Single edits to a nanobody designed against a Phyllobacteriaceae transcriptional repressor

The starting design is a 124-residue nanobody (VHH) that sits with all three complementarity-determining regions (CDRs) against a largely helical surface of its target. That target is a DNA-binding transcriptional repressor of flagellar, motility and chemotaxis genes from Phyllobacteriaceae, and the sequence shown may be one domain of it.

Target sequence: MNAPLNHPLPLLDLDVLRTFVAIAETGSFTTAANAVFRTPSAVSMQIKKLEDILGRSVFARDARSVTLTTDGEMLLGYARRLLSINREVVSKFIIPDIVGVVRLGSPDDYGERVLHMS

Starting nanobody: QVQLVESGGGLVQPGGSLRLSCAASGFTVSDARMGWFRQDPGKEREFVAALAGSSGFTAYADSVKGRFTISRDNAKNTLYLQMNNPKPEDTAVYYCARATGGGDITDPSAYDYWGQGTQVTVSS

Predicted structure:
């Protein structure tokens, strides 16, 4: 069926998906929060909001370690793809990976800088 | 079989720079959870930096933020630690490590594969 839905499906926030992937890949809400420049409470709220939108839990309630639910495992695959497309798009217009060292040759004779990529 | 081989250690002057390399085999670094740790004799291993997953999330110990940079070269299957403006307190054996399970990438107990280490000495 290609007809429009009576109720448009929600849009997932890429920033929230980035937080979700950060938690899954770093193994910690606190470490992920630092990696995305947010507080742990803000990160927890992002995840709660995401789960409310999806109507499913993406992390298990077990306290031992960060553990994905089956729905969380599925979302992780899609989230990685969406974030990869986002990076690809942005890289066509902006060079976000150039941090630290750059060697510039210009009429103004810019100094040597160090950029790193992440 | 998973192997991690560190190289690039040595003597460096304060304010200089040094780049450590960790050549990996038996797995692909492009989506791995990896870190650098360091250890003084008689002390526990201390977290330095980590890089995790295909999105490349990074974490740094407060003591090295803004001075050290973790990176990887997927074509060479190699993890790097760029050490800029090293200080005498950065003197240690540096270890490359991989975590295959869960756990916090800043916690050495999450890591199950370790290299043999490379000595970095920052002259005083």
């Amino acid at each position: 069926m290609n007809a429009p839905l009576n109720h448009p499906l929600p849009l997932l926030d890429l920033d929230v998906l980035r937080t979700f992937v950060a938690i899954a890949e770093t193994g910690s809400f606190t470490t992920a929060a630092n990696a995305v420049f947010r507080t742990p409470s803000a990160v927890s709220m992002q995840i709660k909001k995401l789960e409310d939108i999806l109507g499913r839990s993406v992390f298990a309630r077990d306290a031992r370690s960060v553990t994905l639910t089956t729905d969380g495992e599925m979302l992780l695959g899609y989230a990685r793809r969406l974030l990869s497309i986002n990076r690809e798009v942005v890289s066509k217009f902006i060079i976000p990976d150039i941090v630290g060292v750059v060697r510039l040759g210009s009429p103004d004779d810019y100094g040597e800088r160090v950029l790193h990529m992440s | 079989q998973v192997q991690l081989v560190e190289s690039g250690g040595g003597l460096v002057q304060p304010g200089g720079s040094l780049r450590l390399s960790c050549a990996a085999s038996g797995f692909t670094v492009s989506d791995a959870r990896m870190g650098w740790f360091r250890q003084d004799p008689g002390k526990e291993r201390e977290f330095v930096a980590a890089l995790a997953g295909s999105s490349g999330f990074t974490a740094y110990a407060d003591s090295v933020k803004g001075r050290f940079t973790i990176s990887r070269d997927n074509a060479k299957n190699t993890l790097y630690l760029q050490m800029n403006n090293p200080k005498p307190e950065d003197t240690a054996v540096y270890y490359c490590a991989r975590a295959t399970g869960g756990g916090d990438i800043t916690d050495p107990s999450a890591y199950d594969y370790w290299g043999q280490g490379t000595q970095v000495t920052v002259s005083s």

Every structure and binding outcome here comes from computation, not experiment. Residues are numbered sequentially along each chain, without an antibody numbering scheme.

In CDR1, Arg33 hydrogen bonds to the backbone of target Glu25 and Thr26. In CDR2, Ala52 rests against target Glu25, and Phe57 lies across target Arg18, Val21, Ala22 and Ala35. In CDR3, Asp104 hydrogen bonds to target Ser28 and Thr31, while Ile105 makes a main-chain hydrogen bond with the backbone of target Thr26 and packs against Thr26 and Thr31. Each mutant carries one edit to the incumbent, the best nanobody so far, and is compared with it.

A52N, in CDR2, is predicted to be strongly deleterious. The alanine methyl group lies against target Glu25, whereas the mutant cannot be placed reliably on the target. Asparagine is larger and more polar, and there may be too little room for it this close to the target helix.

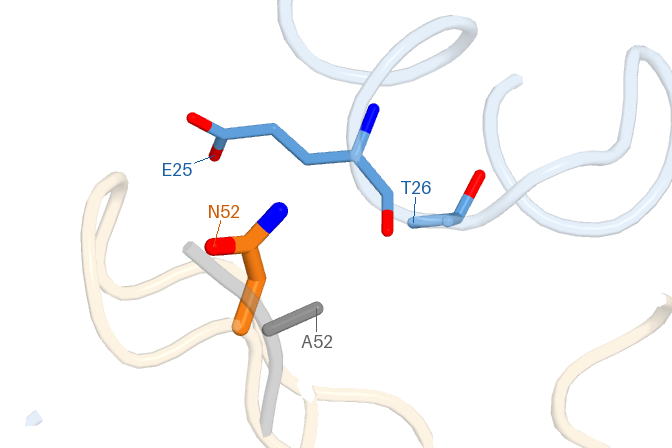
A52N laid onto the incumbent's pose near target Glu25 and Thr26, with the old side chain gray, the new one orange and target residues blue. Here and below, any dashes link polar atoms that lie close in one sampled model; the text goes by what most predictions agree on, which may be fewer bonds.

T106P, in CDR3, is also predicted to be strongly deleterious. Thr106 only grazes target Thr31, yet proline leaves the complex without a dependable arrangement. Proline restricts the backbone and lacks an amide hydrogen, so it may distort the loop that presents the nanobody's Asp104 and Ile105.

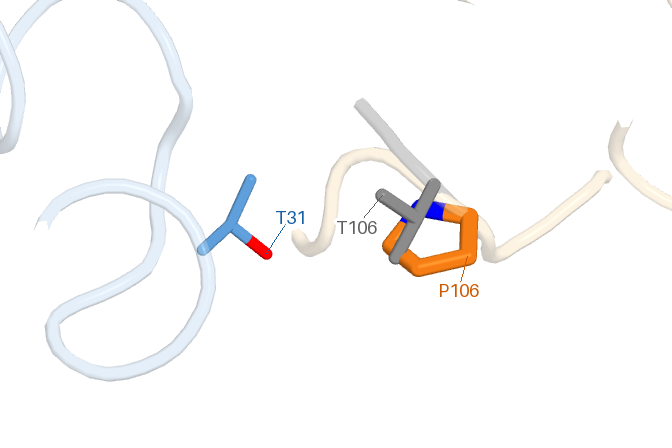
T106P laid onto the incumbent's pose, with target Thr31.

The neighbouring edit I105E is predicted to be deleterious by a wide margin. Isoleucine pairs its backbone with target Thr26 and lies against Thr26 and Thr31; with glutamate, no convincing pose emerges. Threonine methyl groups offer a small nonpolar surface, which probably gives little return for stripping water from a carboxylate.

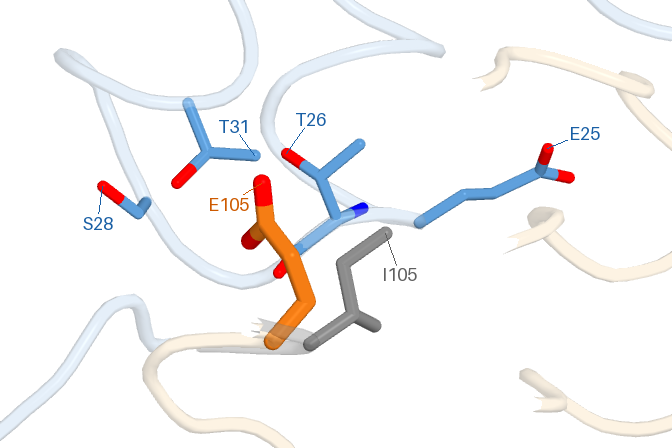
I105E superimposed on the incumbent's pose, beside target Glu25, Thr26, Ser28 and Thr31.

F57Y, in CDR2, is predicted to be strongly deleterious. Phenylalanine covers a mostly nonpolar patch formed by target Val21, Ala22 and Ala35, with Arg18 alongside. Tyrosine adds only a hydroxyl, but the nanobody's placement becomes uncertain, suggesting that the patch accepts the added polarity or length poorly.

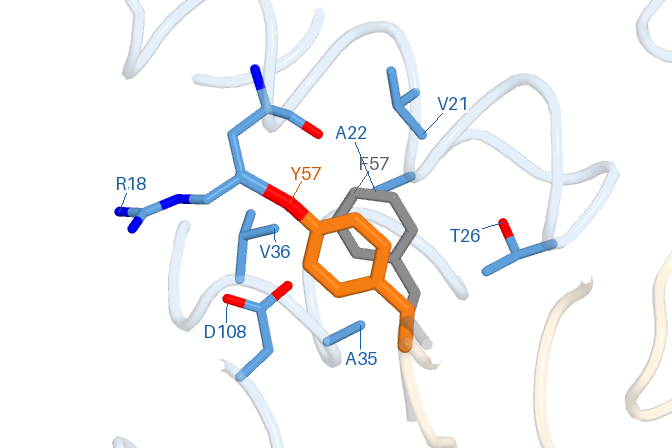
F57Y among target residues including Arg18, Val21, Ala22 and Ala35.

At the same position, F57V is predicted to be deleterious. Valine keeps target Ala22 and Ala35 and picks up Thr26, but no longer reaches Arg18 or Val21. Elsewhere, nanobody Arg33, Ser54 and Ser55 gain contacts with target Glu25. However, Arg33 loses its hydrogen bond to target Thr26, Asp104 loses its bond to target Ser28, and Ile105 leaves target Thr31. A smaller hydrophobic group apparently covers too little of the patch to keep the other loops seated as before.

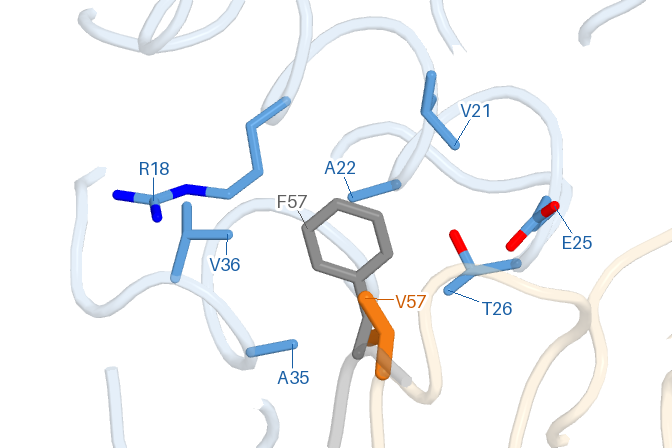
F57V with target Arg18, Val21, Ala22, Glu25, Thr26, Ala35 and Val36.

T106I is predicted to be beneficial, and this mutant becomes the incumbent. Isoleucine, like threonine, just brushes target Thr31, and although the pose shifts, the contacts do not explain the gain. The edit keeps a side chain branched at the beta carbon while removing its hydroxyl, which might suit the conformation of CDR3.

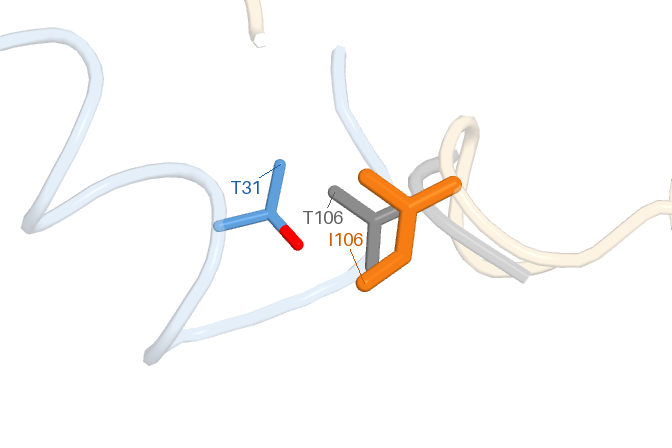
T106I beside target Thr31.

On this new background, I105V is predicted to be strongly deleterious. Valine is just one carbon smaller than the isoleucine that meets target Thr26 and Thr31, yet the mutant has no well-defined position on the target. Hydrophobic character alone seems insufficient here, and the reach of the side chain may matter as well.

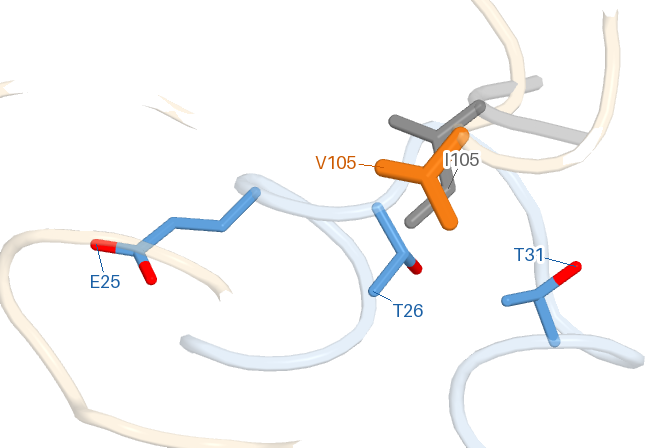
I105V with target Glu25, Thr26 and Thr31.

S55K, in CDR2, is predicted to be highly deleterious. Ser55 has no consistent contact with the target, and the lysine mutant yields no trustworthy pose. The nearby target surface includes Val21 and Leu83 along with Arg80 and Arg87, so a positive charge would plausibly be both repelled and poorly solvated.

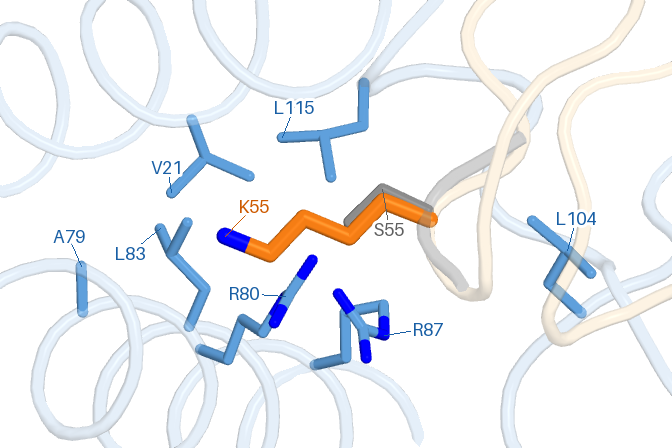
S55K laid onto the incumbent's pose, near target residues including Val21, Arg80, Leu83 and Arg87.

In CDR1, R33H is predicted to be strongly deleterious. Arginine hydrogen bonds to the backbone of target Glu25 and Thr26. Histidine keeps the bond to Glu25 and rests against that residue, but loses Thr26. The pose shifts, and a new hydrogen bond from nanobody Ser55 to target Glu25 does not compensate. The shorter imidazole side chain probably cannot span neighbouring carbonyls as arginine's guanidinium can.

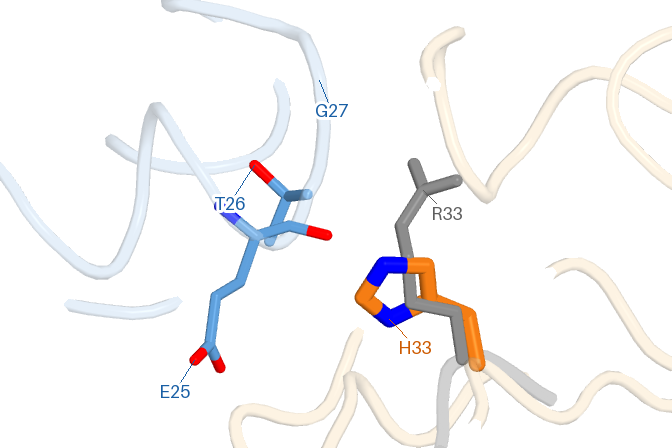
R33H beside target Glu25, Thr26 and Gly27.

F57T is likewise predicted to be strongly deleterious. It removes the ring that spans target Arg18, Val21, Ala22 and Ala35, and no reliable complex results. Threonine is about the size of valine and bears a hydroxyl as tyrosine does, so it may combine incomplete coverage with unwelcome polarity.

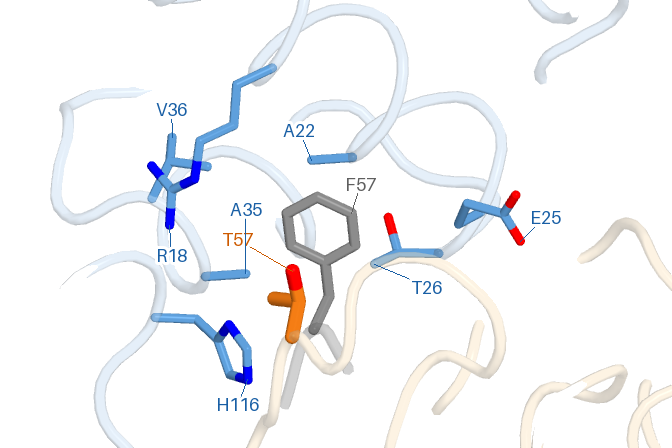
F57T overlaid on the incumbent's pose, with target residues including Arg18, Ala22, Ala35 and Val36.

T58L, one residue further along CDR2, is predicted to be beneficial and joins T106I in the incumbent. Threonine lies against Ser118, the last residue of the target sequence shown, whereas leucine, in a shifted pose, only skims target Ala35. So light a contact does not account for the improvement, which may instead arise from how the loop settles.

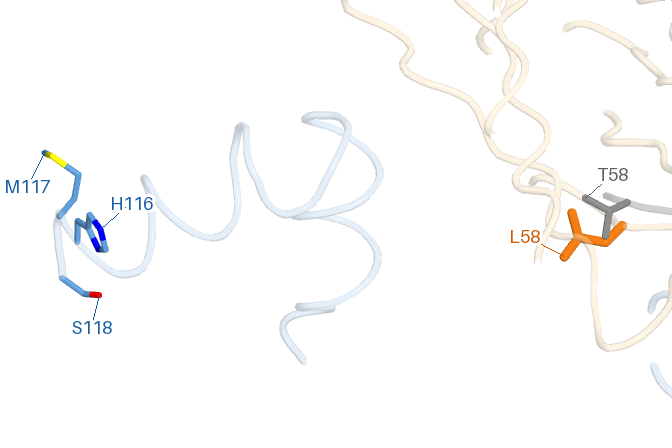
T58L near target His116, Met117 and Ser118.

I105L is predicted to be deleterious. Leucine preserves the backbone hydrogen bond and packing with target Thr26 but gives up Thr31. The nanobody also moves, and its Arg33 loses the bond to the target Thr26 backbone. Because leucine and isoleucine are isomers, the result points to shape: isoleucine appears to have both the branching and the length needed to meet both threonines.

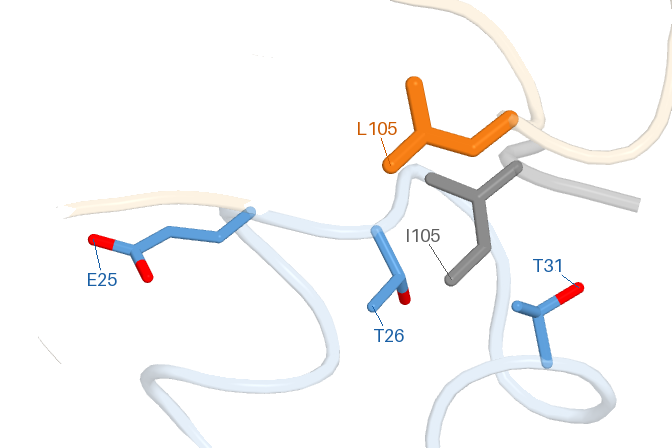
I105L beside target Glu25, Thr26 and Thr31.

Relative to the incumbent, L58Y is predicted to be deleterious. Tyrosine retains leucine's glancing contact with target Ala35 and adds an equally faint one with Met117 as the pose changes. These contacts offer no clear cause, although the rigid ring may be harder to accommodate.

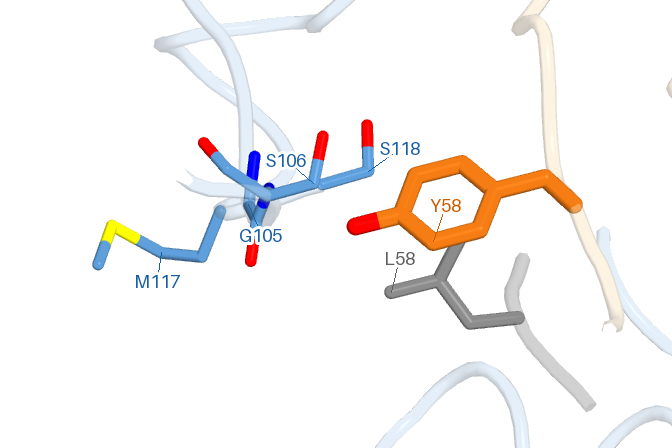
L58Y with target Gly105, Ser106, Met117 and Ser118.

I106V is predicted to be neutral, so the incumbent keeps isoleucine. Both side chains make only marginal contact with target Thr31, despite some movement of the pose. The same substitution is costly at nanobody position 105, suggesting that one carbon matters far more where a side chain is closely packed against the target.

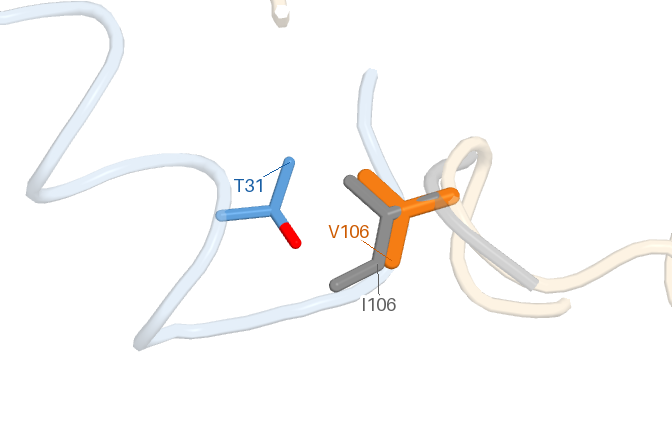
I106V next to target Thr31.

D104Q, in CDR3, is predicted to be strongly deleterious. Aspartate hydrogen bonds to target Ser28 and Thr31 and sits against Ser28, while the glutamine mutant cannot be positioned with confidence. A short carboxylate is a good partner for hydroxyl and backbone amide groups near the start of a helix, and a longer, uncharged side chain probably fails to reproduce that fit.

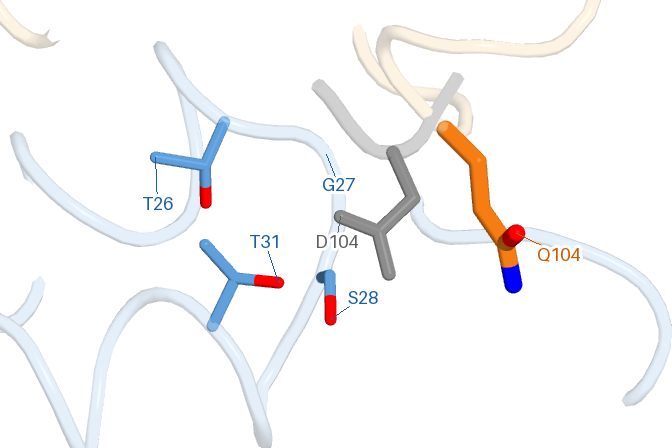
D104Q with target Thr26, Gly27, Ser28 and Thr31.

S55F is predicted to be beneficial and is carried forward with T58L and T106I. In the preceding incumbent, Ser55 lightly touches target Leu83 and Arg87. Phenylalanine packs against both, as well as Val21, Arg80 and Ser84, and in the adjusted pose nanobody Ser54 gains a backbone hydrogen bond to target Arg87. The ring likely shields valine, leucine and the aliphatic parts of the arginines from water without bringing in a positive charge as lysine does.

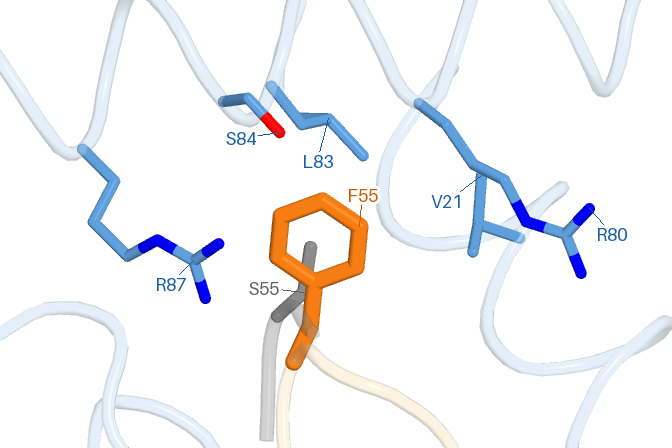
S55F among target Val21, Arg80, Leu83, Ser84 and Arg87.

L51I, also in CDR2, is predicted to be neutral and is not retained. Leucine makes no persistent contact with the target, and isoleucine merely grazes target Val101 as the pose shifts. Exchanging similar hydrophobic residues seems to matter little at a position so weakly engaged with the target.

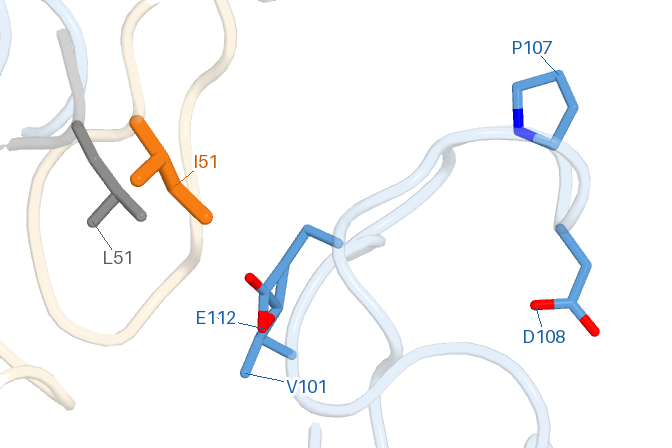
L51I with target Val101, Pro107, Asp108 and Glu112.

A52T is predicted to be deleterious. Threonine keeps alanine's packing with target Glu25, adds a hydrogen bond to it and reaches Thr26. However, the pose shifts and nanobody Phe55 loses contact with target Val21. As with asparagine, extra bulk may disturb the seating of CDR2, so that a local hydrogen bond comes at the expense of nonpolar packing elsewhere.

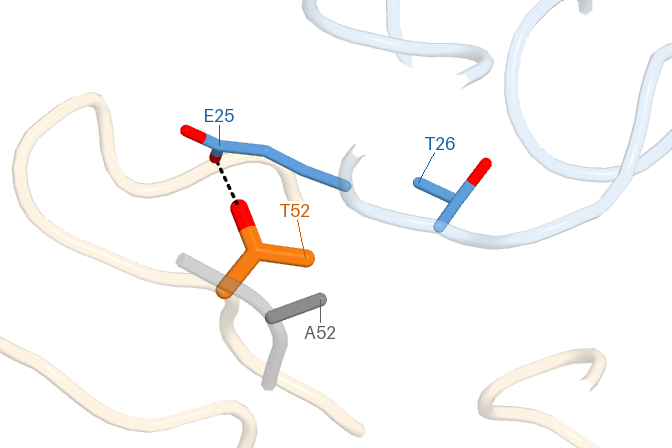
A52T beside target Glu25 and Thr26.

The best design overall is S55F/T58L/T106I. Together these edits are predicted to be strongly beneficial relative to the starting nanobody, and the interface is modelled with confidence.

Final nanobody: QVQLVESGGGLVQPGGSLRLSCAASGFTVSDARMGWFRQDPGKEREFVAALAGSFGFLAYADSVKGRFTISRDNAKNTLYLQMNNPKPEDTAVYYCARATGGGDIIDPSAYDYWGQGTQVTVSS

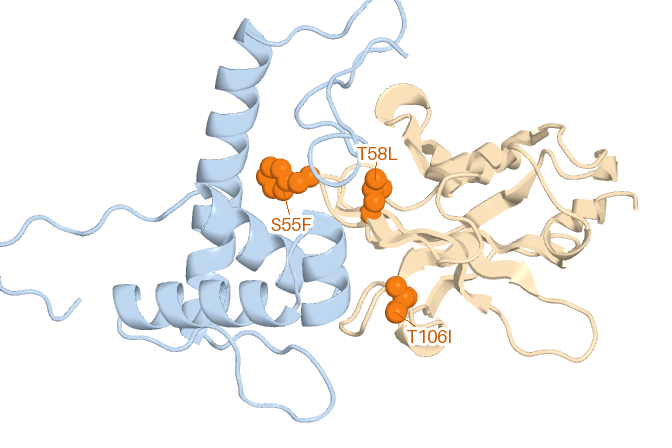
The whole final complex, with the target pale blue, the nanobody pale orange and the S55F/T58L/T106I side chains as orange spheres.

Against this target, the predictions favor a binder that combines nonpolar packing on the helices with closely fitted hydrogen bonds from target Glu25 to Thr31. In CDR2, Phe57 covers target Arg18, Val21, Ala22, Glu25, Ala35 and Val36, and Phe55 extends that coverage from target Val21 to Arg80, Leu83, Ser84 and Arg87. The preferred polar partners are a long donor, Arg33, for the backbone of target Glu25 and Thr26, and a short carboxylate, Asp104, for target Ser28 and Thr31. Nanobody Ile105 supplies backbone pairing with target Thr26 and a shape suited to Thr26 and Thr31. The nanobody's Ser54 backbone and framework Arg72 also meet target Arg87 and Pro107, respectively, although no edit tests either position.

Around this core, the predictions favor a small alanine at nanobody position 52, leucine at 58, and isoleucine or valine at 106, while leucine and isoleucine serve about equally at 51. They argue against added bulk at 52, lysine at 55, smaller or hydroxyl-bearing residues at 57, tyrosine at 58 and proline at 106. They also favor keeping Arg33, Asp104 and Ile105, where even the chemically related replacements tried are predicted to weaken binding.